User: The target is a HigA family addiction module antidote protein from Acidobacteriota, possibly just one domain of it, and the binder is a 78-residue minibinder.

Target: MVMQEGNIQRRVRPTHPGAVLRHMLEELTTDERDQFATLTPKELAKRLGVPARAINELIHERRAMTADMAIRLSRVFKTTPDIWMNLQKAVDLWDAAQANKNQYAKLRPIAA

Starting design: MSKREEVEKKYEFAREVVALEVGKKEAEKLFSSVDEEEAIEKSEEVIERMKEKGGDIEEIIAEVATELLTWILVKLLA

Backbone model:
Amino acid sequence: MVMQEGNIQRRVRPTHPGAVLRHMLEELTTDERDQFATLTPKELAKRLGVPARAINELIHERRAMTADMAIRLSRVFKTTPDIWMNLQKAVDLWDAAQANKNQYAKLRPIAA
Amino acid sequence: MSKREEVEKKYEFAREVVALEVGKKEAEKLFSSVDEEEAIEKSEEVIERMKEKGGDIEEIIAEVATELLTWILVKLLA
């Protein structure tokens, strides 16, 4: 288990916040609870006051979670915004580490 | 290892895999709101499904974290 070295050293990409949102929407409709039966991405976007494409791009991981969206989601789903921002931070660090690892490996501490 | 110690290790595992995703502070808040035994049962359900799919250990951990996190968030809406 490679949990001790933080998210940037993981062999598997950390979970994108859009994937969590997508799974929540899927689970809510599968649980057959009437109050959530029509909570489509389009209906969620309407409740959030954002364009539907913002939700569609987010749940397909084509758009980053922003602080604005994290706050909006925290109000609708009664979460903290930190949950959403922490998920995005982990994926951002991992993606950068994968894309630029040789460049980062050359950097040295100031006190070295 | 006693049965209580096994339960405690399973619960700690569930919290730690979610903490990988959202951080320790947020994971502790989430798990304080759900029943320990239910969280363990859900974690084991996901592990078994992922083993049947043939995922390696790191893929299993990531999926357990995602599904536990999703399950807790949905449960808290109720």

How does this design sit?

Model: All structures and outcomes here are computed predictions, not laboratory measurements. The binder's fourth helix lays Leu69, Thr70, Leu73, Val74 and Leu77 across a largely hydrophobic target surface that includes Val20, Met24, Leu28, Phe77 and Leu87. Binder Val22, Glu26 and Leu30 meet the target stretch from Thr80 to Leu87. Binder Glu21 forms a salt bridge with target Arg10, while binder Asp56 and Glu58 pair with target Arg11.

User: The first candidate makes the changes L30V and I57P. Binder Leu30 rests against target Ile83, and Ile57 has no stable contact. What happens?

Model: The predicted effect is positive, and this becomes the parent sequence. Val30 only grazes Ile83 and Pro57 makes no lasting contact, but binder Val22 now reaches Ile83. Repacking or a stiffer start to the fourth helix might help, though neither change is isolated.

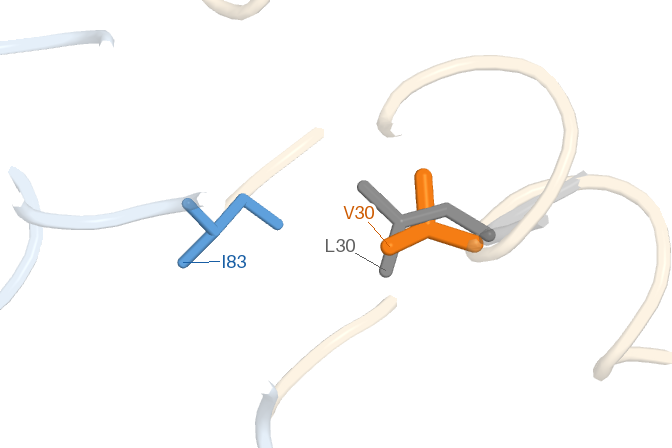
L30V beside target Ile83, with the old side chain gray, the new one orange and target residues blue. The close-ups each come from a single predicted structure, whose polar contacts are dashed; some don't hold up in repeat predictions, and the text doesn't count them.

User: What about K24L with L77K? Binder Lys24 has no regular partner, while Leu77 lies against target Leu28 and Phe77.

Model: This is a far poorer predicted binder, so the parent sequence stays. Leu24 finds no partner either. Lys77 touches target Leu28 and Phe36 and pairs with Asp34, but leaves Phe77. Putting a charge on this hydrophobic patch is a plausible cost.

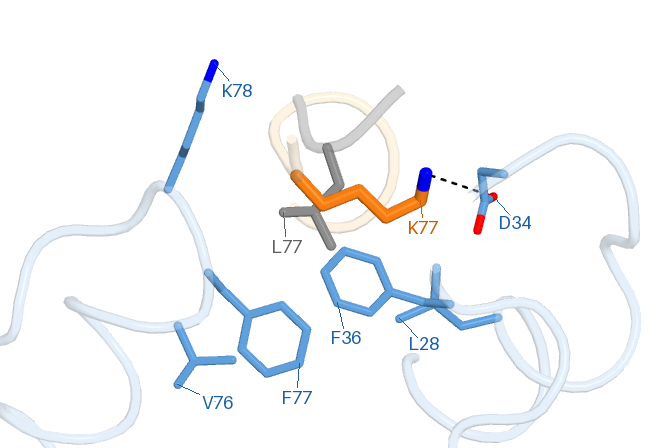
L77K with target Leu28, Asp34, Phe36 and Phe77.

User: And E21D with L77I? Besides its salt bridge, binder Glu21 hydrogen-bonds to the backbone of target Thr15, and Leu77 sits as before.

Model: The prediction is essentially unchanged, and neither change is kept. Asp21 retains the Arg10 bridge and touches target Leu87 but loses Thr15, while Ile77 holds only Phe77. Preserving charge at one site and hydrophobicity at the other may be enough.

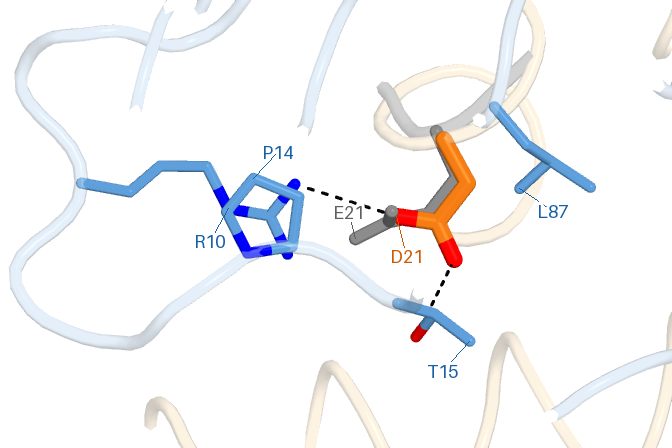
E21D with target Arg10, Pro14, Thr15 and Leu87.

User: Next is E21Y with E58M. Binder Glu21 holds target Arg10 and Thr15. Glu58 engages target Arg11 through a salt bridge and a backbone hydrogen bond, and also touches Val12.

Model: The predicted effect is strongly negative, and the pair is dropped. Tyr21 leans on target Pro14 and Met58 on Arg10. Both glutamates' salt bridges and hydrogen bonds disappear, and nonpolar contact probably cannot replace them.

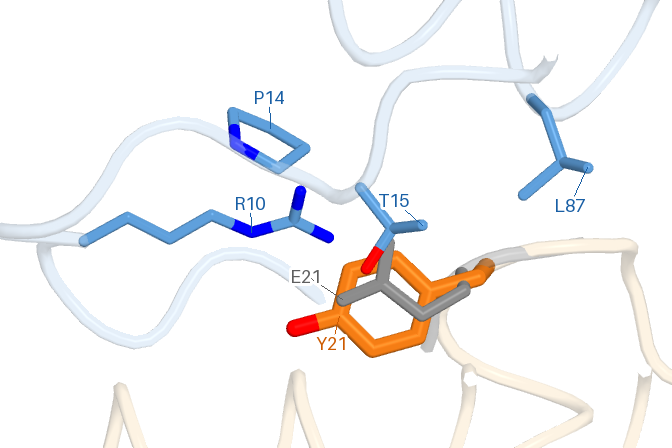
E21Y with target Arg10, Pro14, Thr15 and Leu87.

User: What does L20N do? In the parent sequence, binder Leu20 lies against target Arg10.

Model: Predicted binding holds level, and leucine stays. Asn20 merely brushes target Asn7 and Arg10, suggesting that the leucine's contact contributes little.

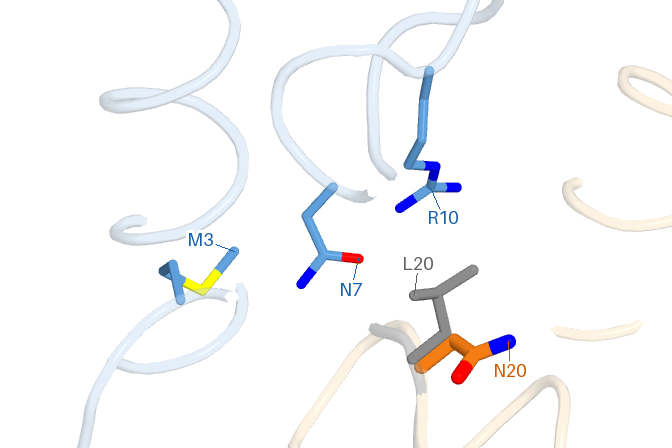
L20N with target Met3, Asn7 and Arg10.

User: How about T70V? Binder Thr70 sits against target His23 and Met24.

Model: This candidate is a better predicted binder and becomes the parent sequence. Val70 keeps both contacts and adds target Val20. Valine resembles threonine in shape but has a methyl in place of the hydroxyl, which likely suits these mostly nonpolar surroundings.

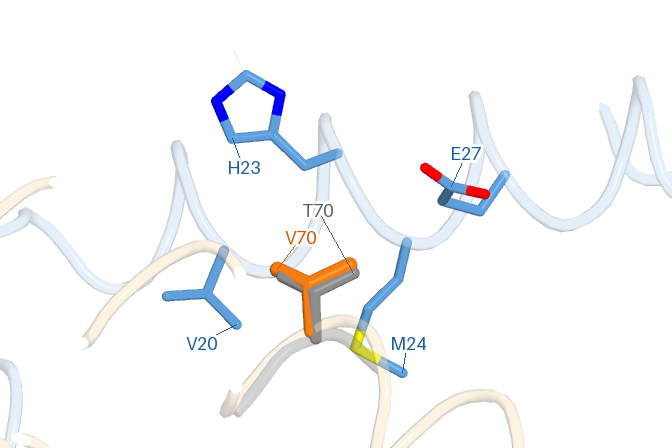
T70V with target Val20, His23, Met24 and Glu27.

User: Now D56E with V70N. Binder Asp56 pairs with target Arg11, and Val70 contacts target Val20, His23 and Met24.

Model: The predicted effect is large and negative, so both changes are discarded. Glu56 keeps the charge but loses the salt bridge. Asn70 hydrogen-bonds to His23 yet gives up Met24. That fits a nonpolar preference at position 70, although the missing bridge could also be responsible.

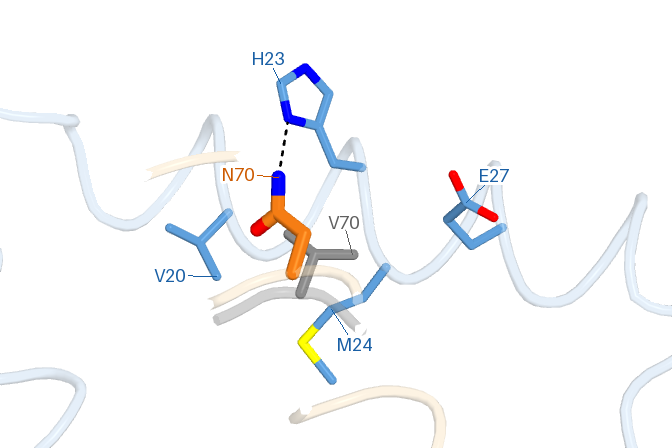
V70N with target Val20, His23, Met24 and Glu27.

User: What of V22Q with E59V? Binder Val22 touches target Ile83 and Leu87 and has a backbone hydrogen bond with Asn86. Binder Glu59 rests on target Val12.

Model: The result is a poorer predicted binder, and the parent sequence stands. Gln22 adds hydrogen bonds to Asn86 and the Ile83 backbone but loses Leu87, while Val59 still touches Val12. Binder Glu21 also loses its bond to target Thr15. The new polar contacts may not repay these losses.

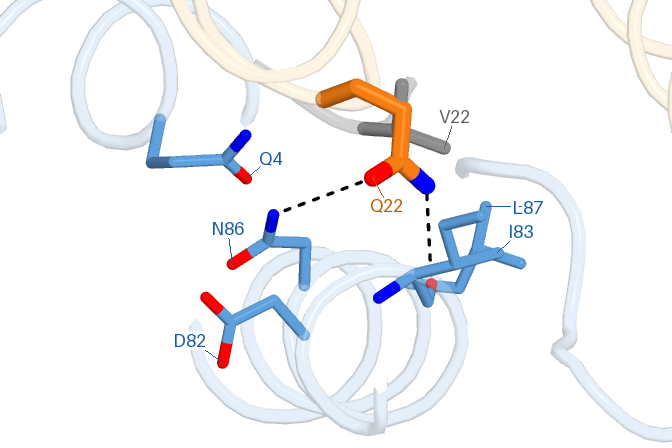
V22Q with target Asp82, Ile83, Asn86 and Leu87.

User: And V22I with V74L? Binder Val22 has those same partners, and Val74 meets target Met24 and Leu28.

Model: The predicted effect is neutral, so both valines stay. Ile22 reproduces the old contacts. Leu74 adds target Glu27, while binder Leu77 loses target Leu28. Both sites seem to accept a slightly larger aliphatic side chain.

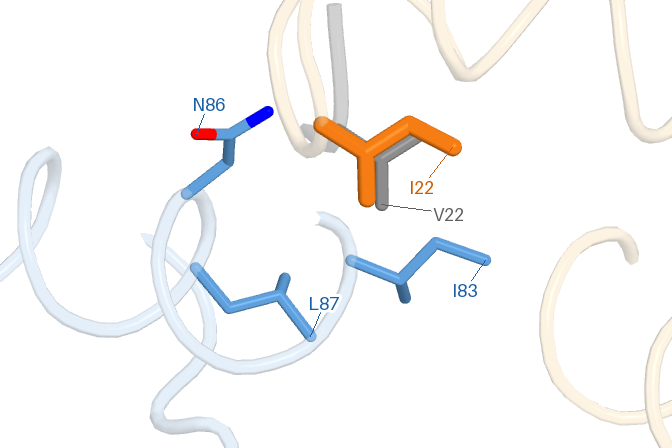
V22I with target Ile83, Asn86 and Leu87.

User: Does A78S matter? Binder Ala78, at the chain's end, just grazes target Arg33.

Model: The prediction hardly moves, and alanine is retained. Ser78 has no consistent contact, but there is probably little to lose at this edge.

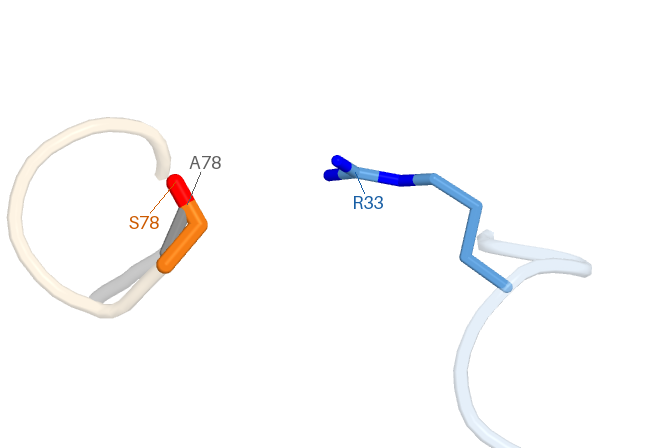
A78S near target Arg33.

User: Consider L20T with L69Y. Binder Leu20 now only skims target Asn7 and Arg10, while Leu69 lies against target Val20 and Leu87.

Model: Here the predicted effect is negative, and neither is adopted. Thr20 brushes Arg10, and Tyr69 keeps Val20 but trades Leu87 for Ile83. Binder Val22 and Glu26 lose their hydrogen bonds with target Asn86 and Thr80, so the bulky ring may be displacing its neighbours.

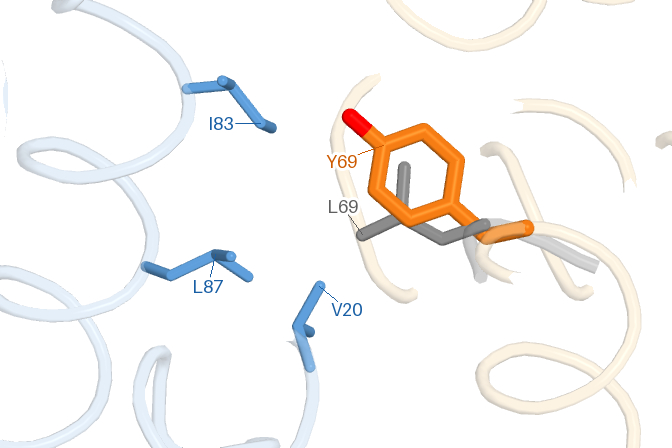
L69Y with target Val20, Ile83 and Leu87.

User: What about V22W with A78E? Binder Val22 contacts target Ile83, Asn86 and Leu87, and Ala78 is lightly touching target Arg33.

Model: That makes a much poorer predicted binder, which is set aside. Glu78 gains a salt bridge with Arg33. Trp22 keeps Asn86 and Leu87 but loses Ile83, and binder Glu21 lets go of target Thr15. Tryptophan may be too large here, though its effect is not isolated.

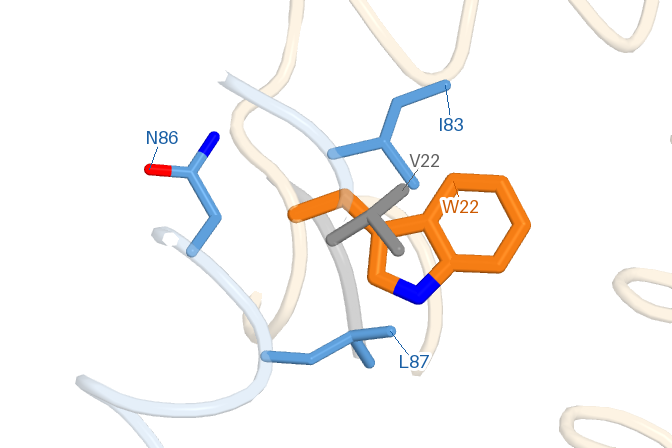
V22W with target Ile83, Asn86 and Leu87.

User: And E12K? Binder Glu12 makes no persistent contact with the target.

Model: Predicted binding is about the same, and the parent sequence remains. Lys12 also stays clear of the target, which probably explains why reversing the charge is tolerated.

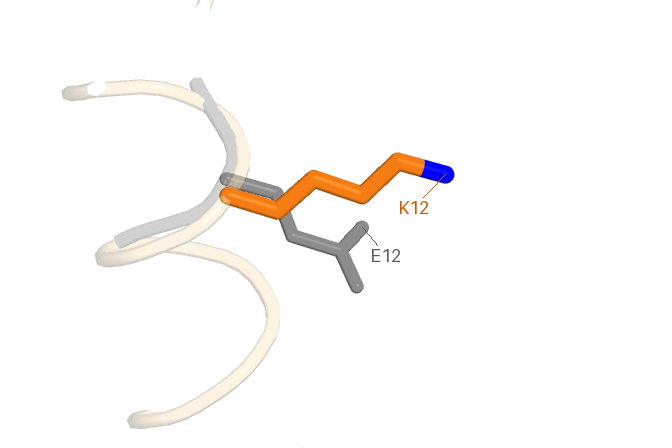
E12K, with no target residue close enough to draw.

User: How does E21K with K29A fare? Binder Glu21 bonds with target Arg10 and Thr15, and Lys29 only brushes target Thr80.

Model: It is a poorer predicted binder and is not carried forward. Ala29 loses that light contact. Lys21 hydrogen-bonds to Thr15 and touches target Leu87, but places a positive charge near Arg10. Replacing attraction with repulsion is the likely cost.

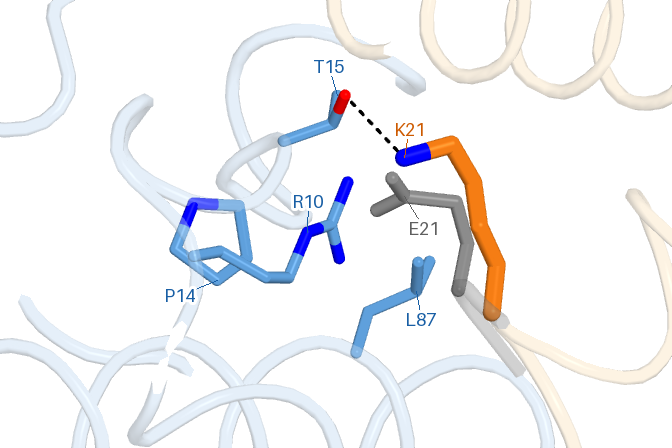
E21K with target Arg10, Pro14, Thr15 and Leu87.

User: Next, E26Q with A78G. Binder Glu26 hydrogen-bonds to target Thr80 and touches Ile83 and the like-charged Asp82. Ala78 skims target Arg33.

Model: There is no clear predicted effect, so neither is kept. Gln26 preserves the hydrogen bond without the like charge, and Gly78 still skims Arg33. The repulsion from Asp82 may therefore be minor.

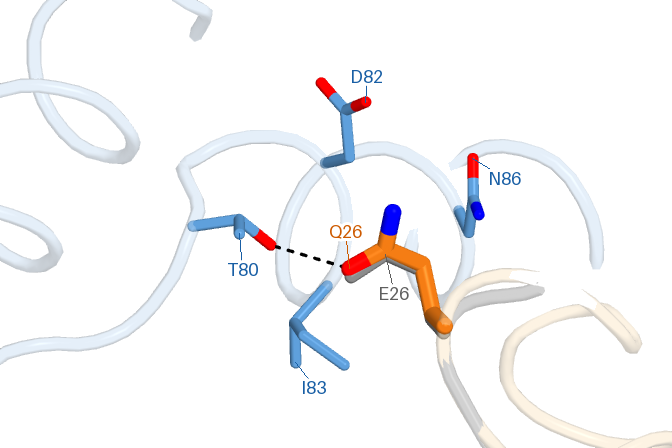
E26Q with target Thr80, Asp82, Ile83 and Asn86.

User: What about F13E with L20Q? Binder Phe13 has no stable target contact, and Leu20 grazes target Asn7 and Arg10.

Model: The predicted effect is positive, giving a new parent sequence. Glu13 remains off the interface, while Gln20 rests on target Gly6 and has a backbone hydrogen bond with Asn7. Binder Glu21 gains target Pro14, though Leu69 loses target Val20. A closer fit near the target's N-terminus may help, but the two changes cannot be separated.

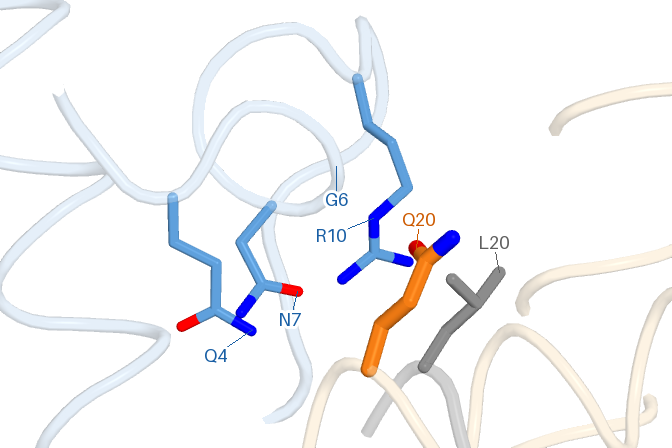
L20Q with target Gln4, Gly6, Asn7 and Arg10.

User: And L69M with V74F? Binder Leu69 touches target Leu87, and Val74 sits against target Met24 and Leu28.

Model: This candidate is a far poorer predicted binder, so the parent sequence holds. Met69 keeps Leu87. Phe74 touches target Glu27 and Leu28 but misses Met24, and binder Leu77 loses Leu28. Since leucine is tolerated at 74, the ring may be too bulky, though methionine could contribute.

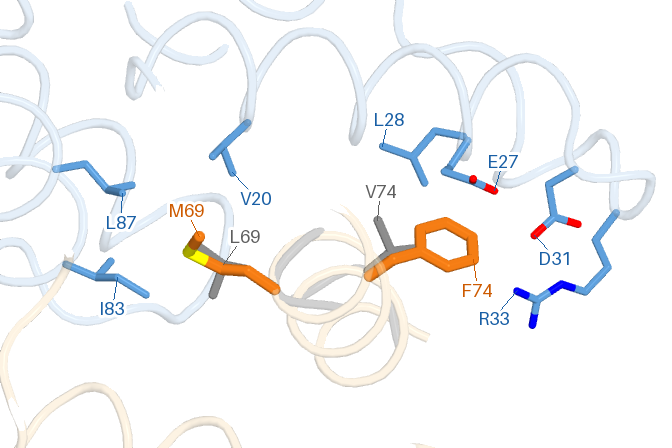
V74F and L69M with target Val20, Glu27, Leu28, Ile83 and Leu87.

User: What happens with E58L and L77E? Binder Glu58 grips target Arg11 and touches Val12, while Leu77 covers target Leu28 and Phe77.

Model: The predicted effect is strongly negative, and both are rejected. The binder shifts position, and neither new residue holds a target contact. Binder Gln20 also loses target Gly6 and Asn7. Removing a charged anchor and a hydrophobic one together probably unsettles the arrangement.

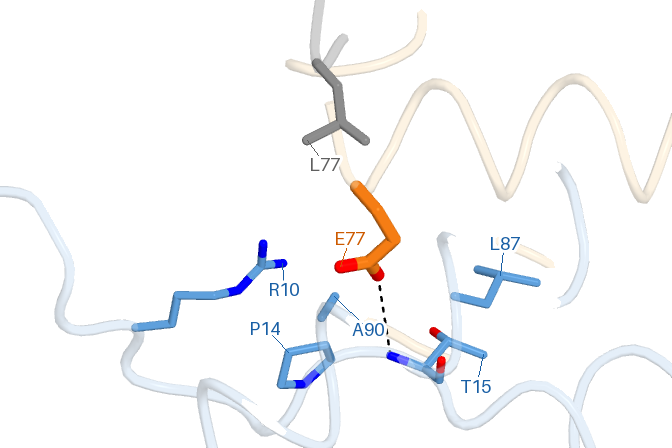
L77E, with the old binder laid onto the new pose and target Arg10, Pro14, Thr15, Leu87 and Ala90 drawn.

User: Which design is best overall?

Model: The one carrying F13E, L20Q, L30V, I57P and T70V is a far better predicted binder than the start, with a confidently modelled interface.

Final design: MSKREEVEKKYEEAREVVAQEVGKKEAEKVFSSVDEEEAIEKSEEVIERMKEKGGDPEEIIAEVATELLVWILVKLLA

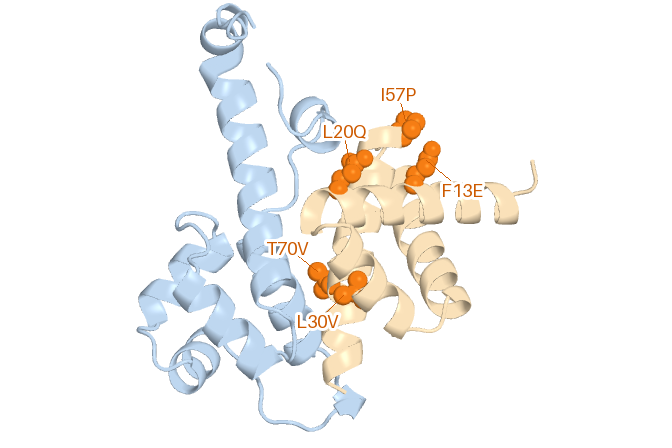
The final complex, with the target pale blue, the binder pale orange and side chains that differ from the start as orange spheres.

User: So what does this target want from a binder?

Model: The predictions favor aliphatic side chains at binder positions 69, 70, 73, 74 and 77, covering target Leu87, Val20, Met24, Leu28 and Phe77. Valine at 70 is the only improvement traced to a single change. Binder position 22 suits valine or isoleucine against target Ile83 and Leu87.

They also favor acidic residues facing target Arg10 and Arg11: glutamate or aspartate at binder position 21, along with Asp56, Glu58 and Glu59. Hydrogen bonds complete the interface, joining binder Gln20 to target Asn7, binder Glu26 to target Thr80, and binder Thr66 to target Thr15.

The predictions disfavor aromatic rings at binder positions 22, 69 and 74, polar side chains at 22 and 70, charge at 77, and losing the acids at 21 and 58. These warnings all come from paired changes, so each is an inference. Still, several poorer candidates share a pattern: a new hydrogen bond or salt bridge does not appear to make up for disturbed hydrophobic packing.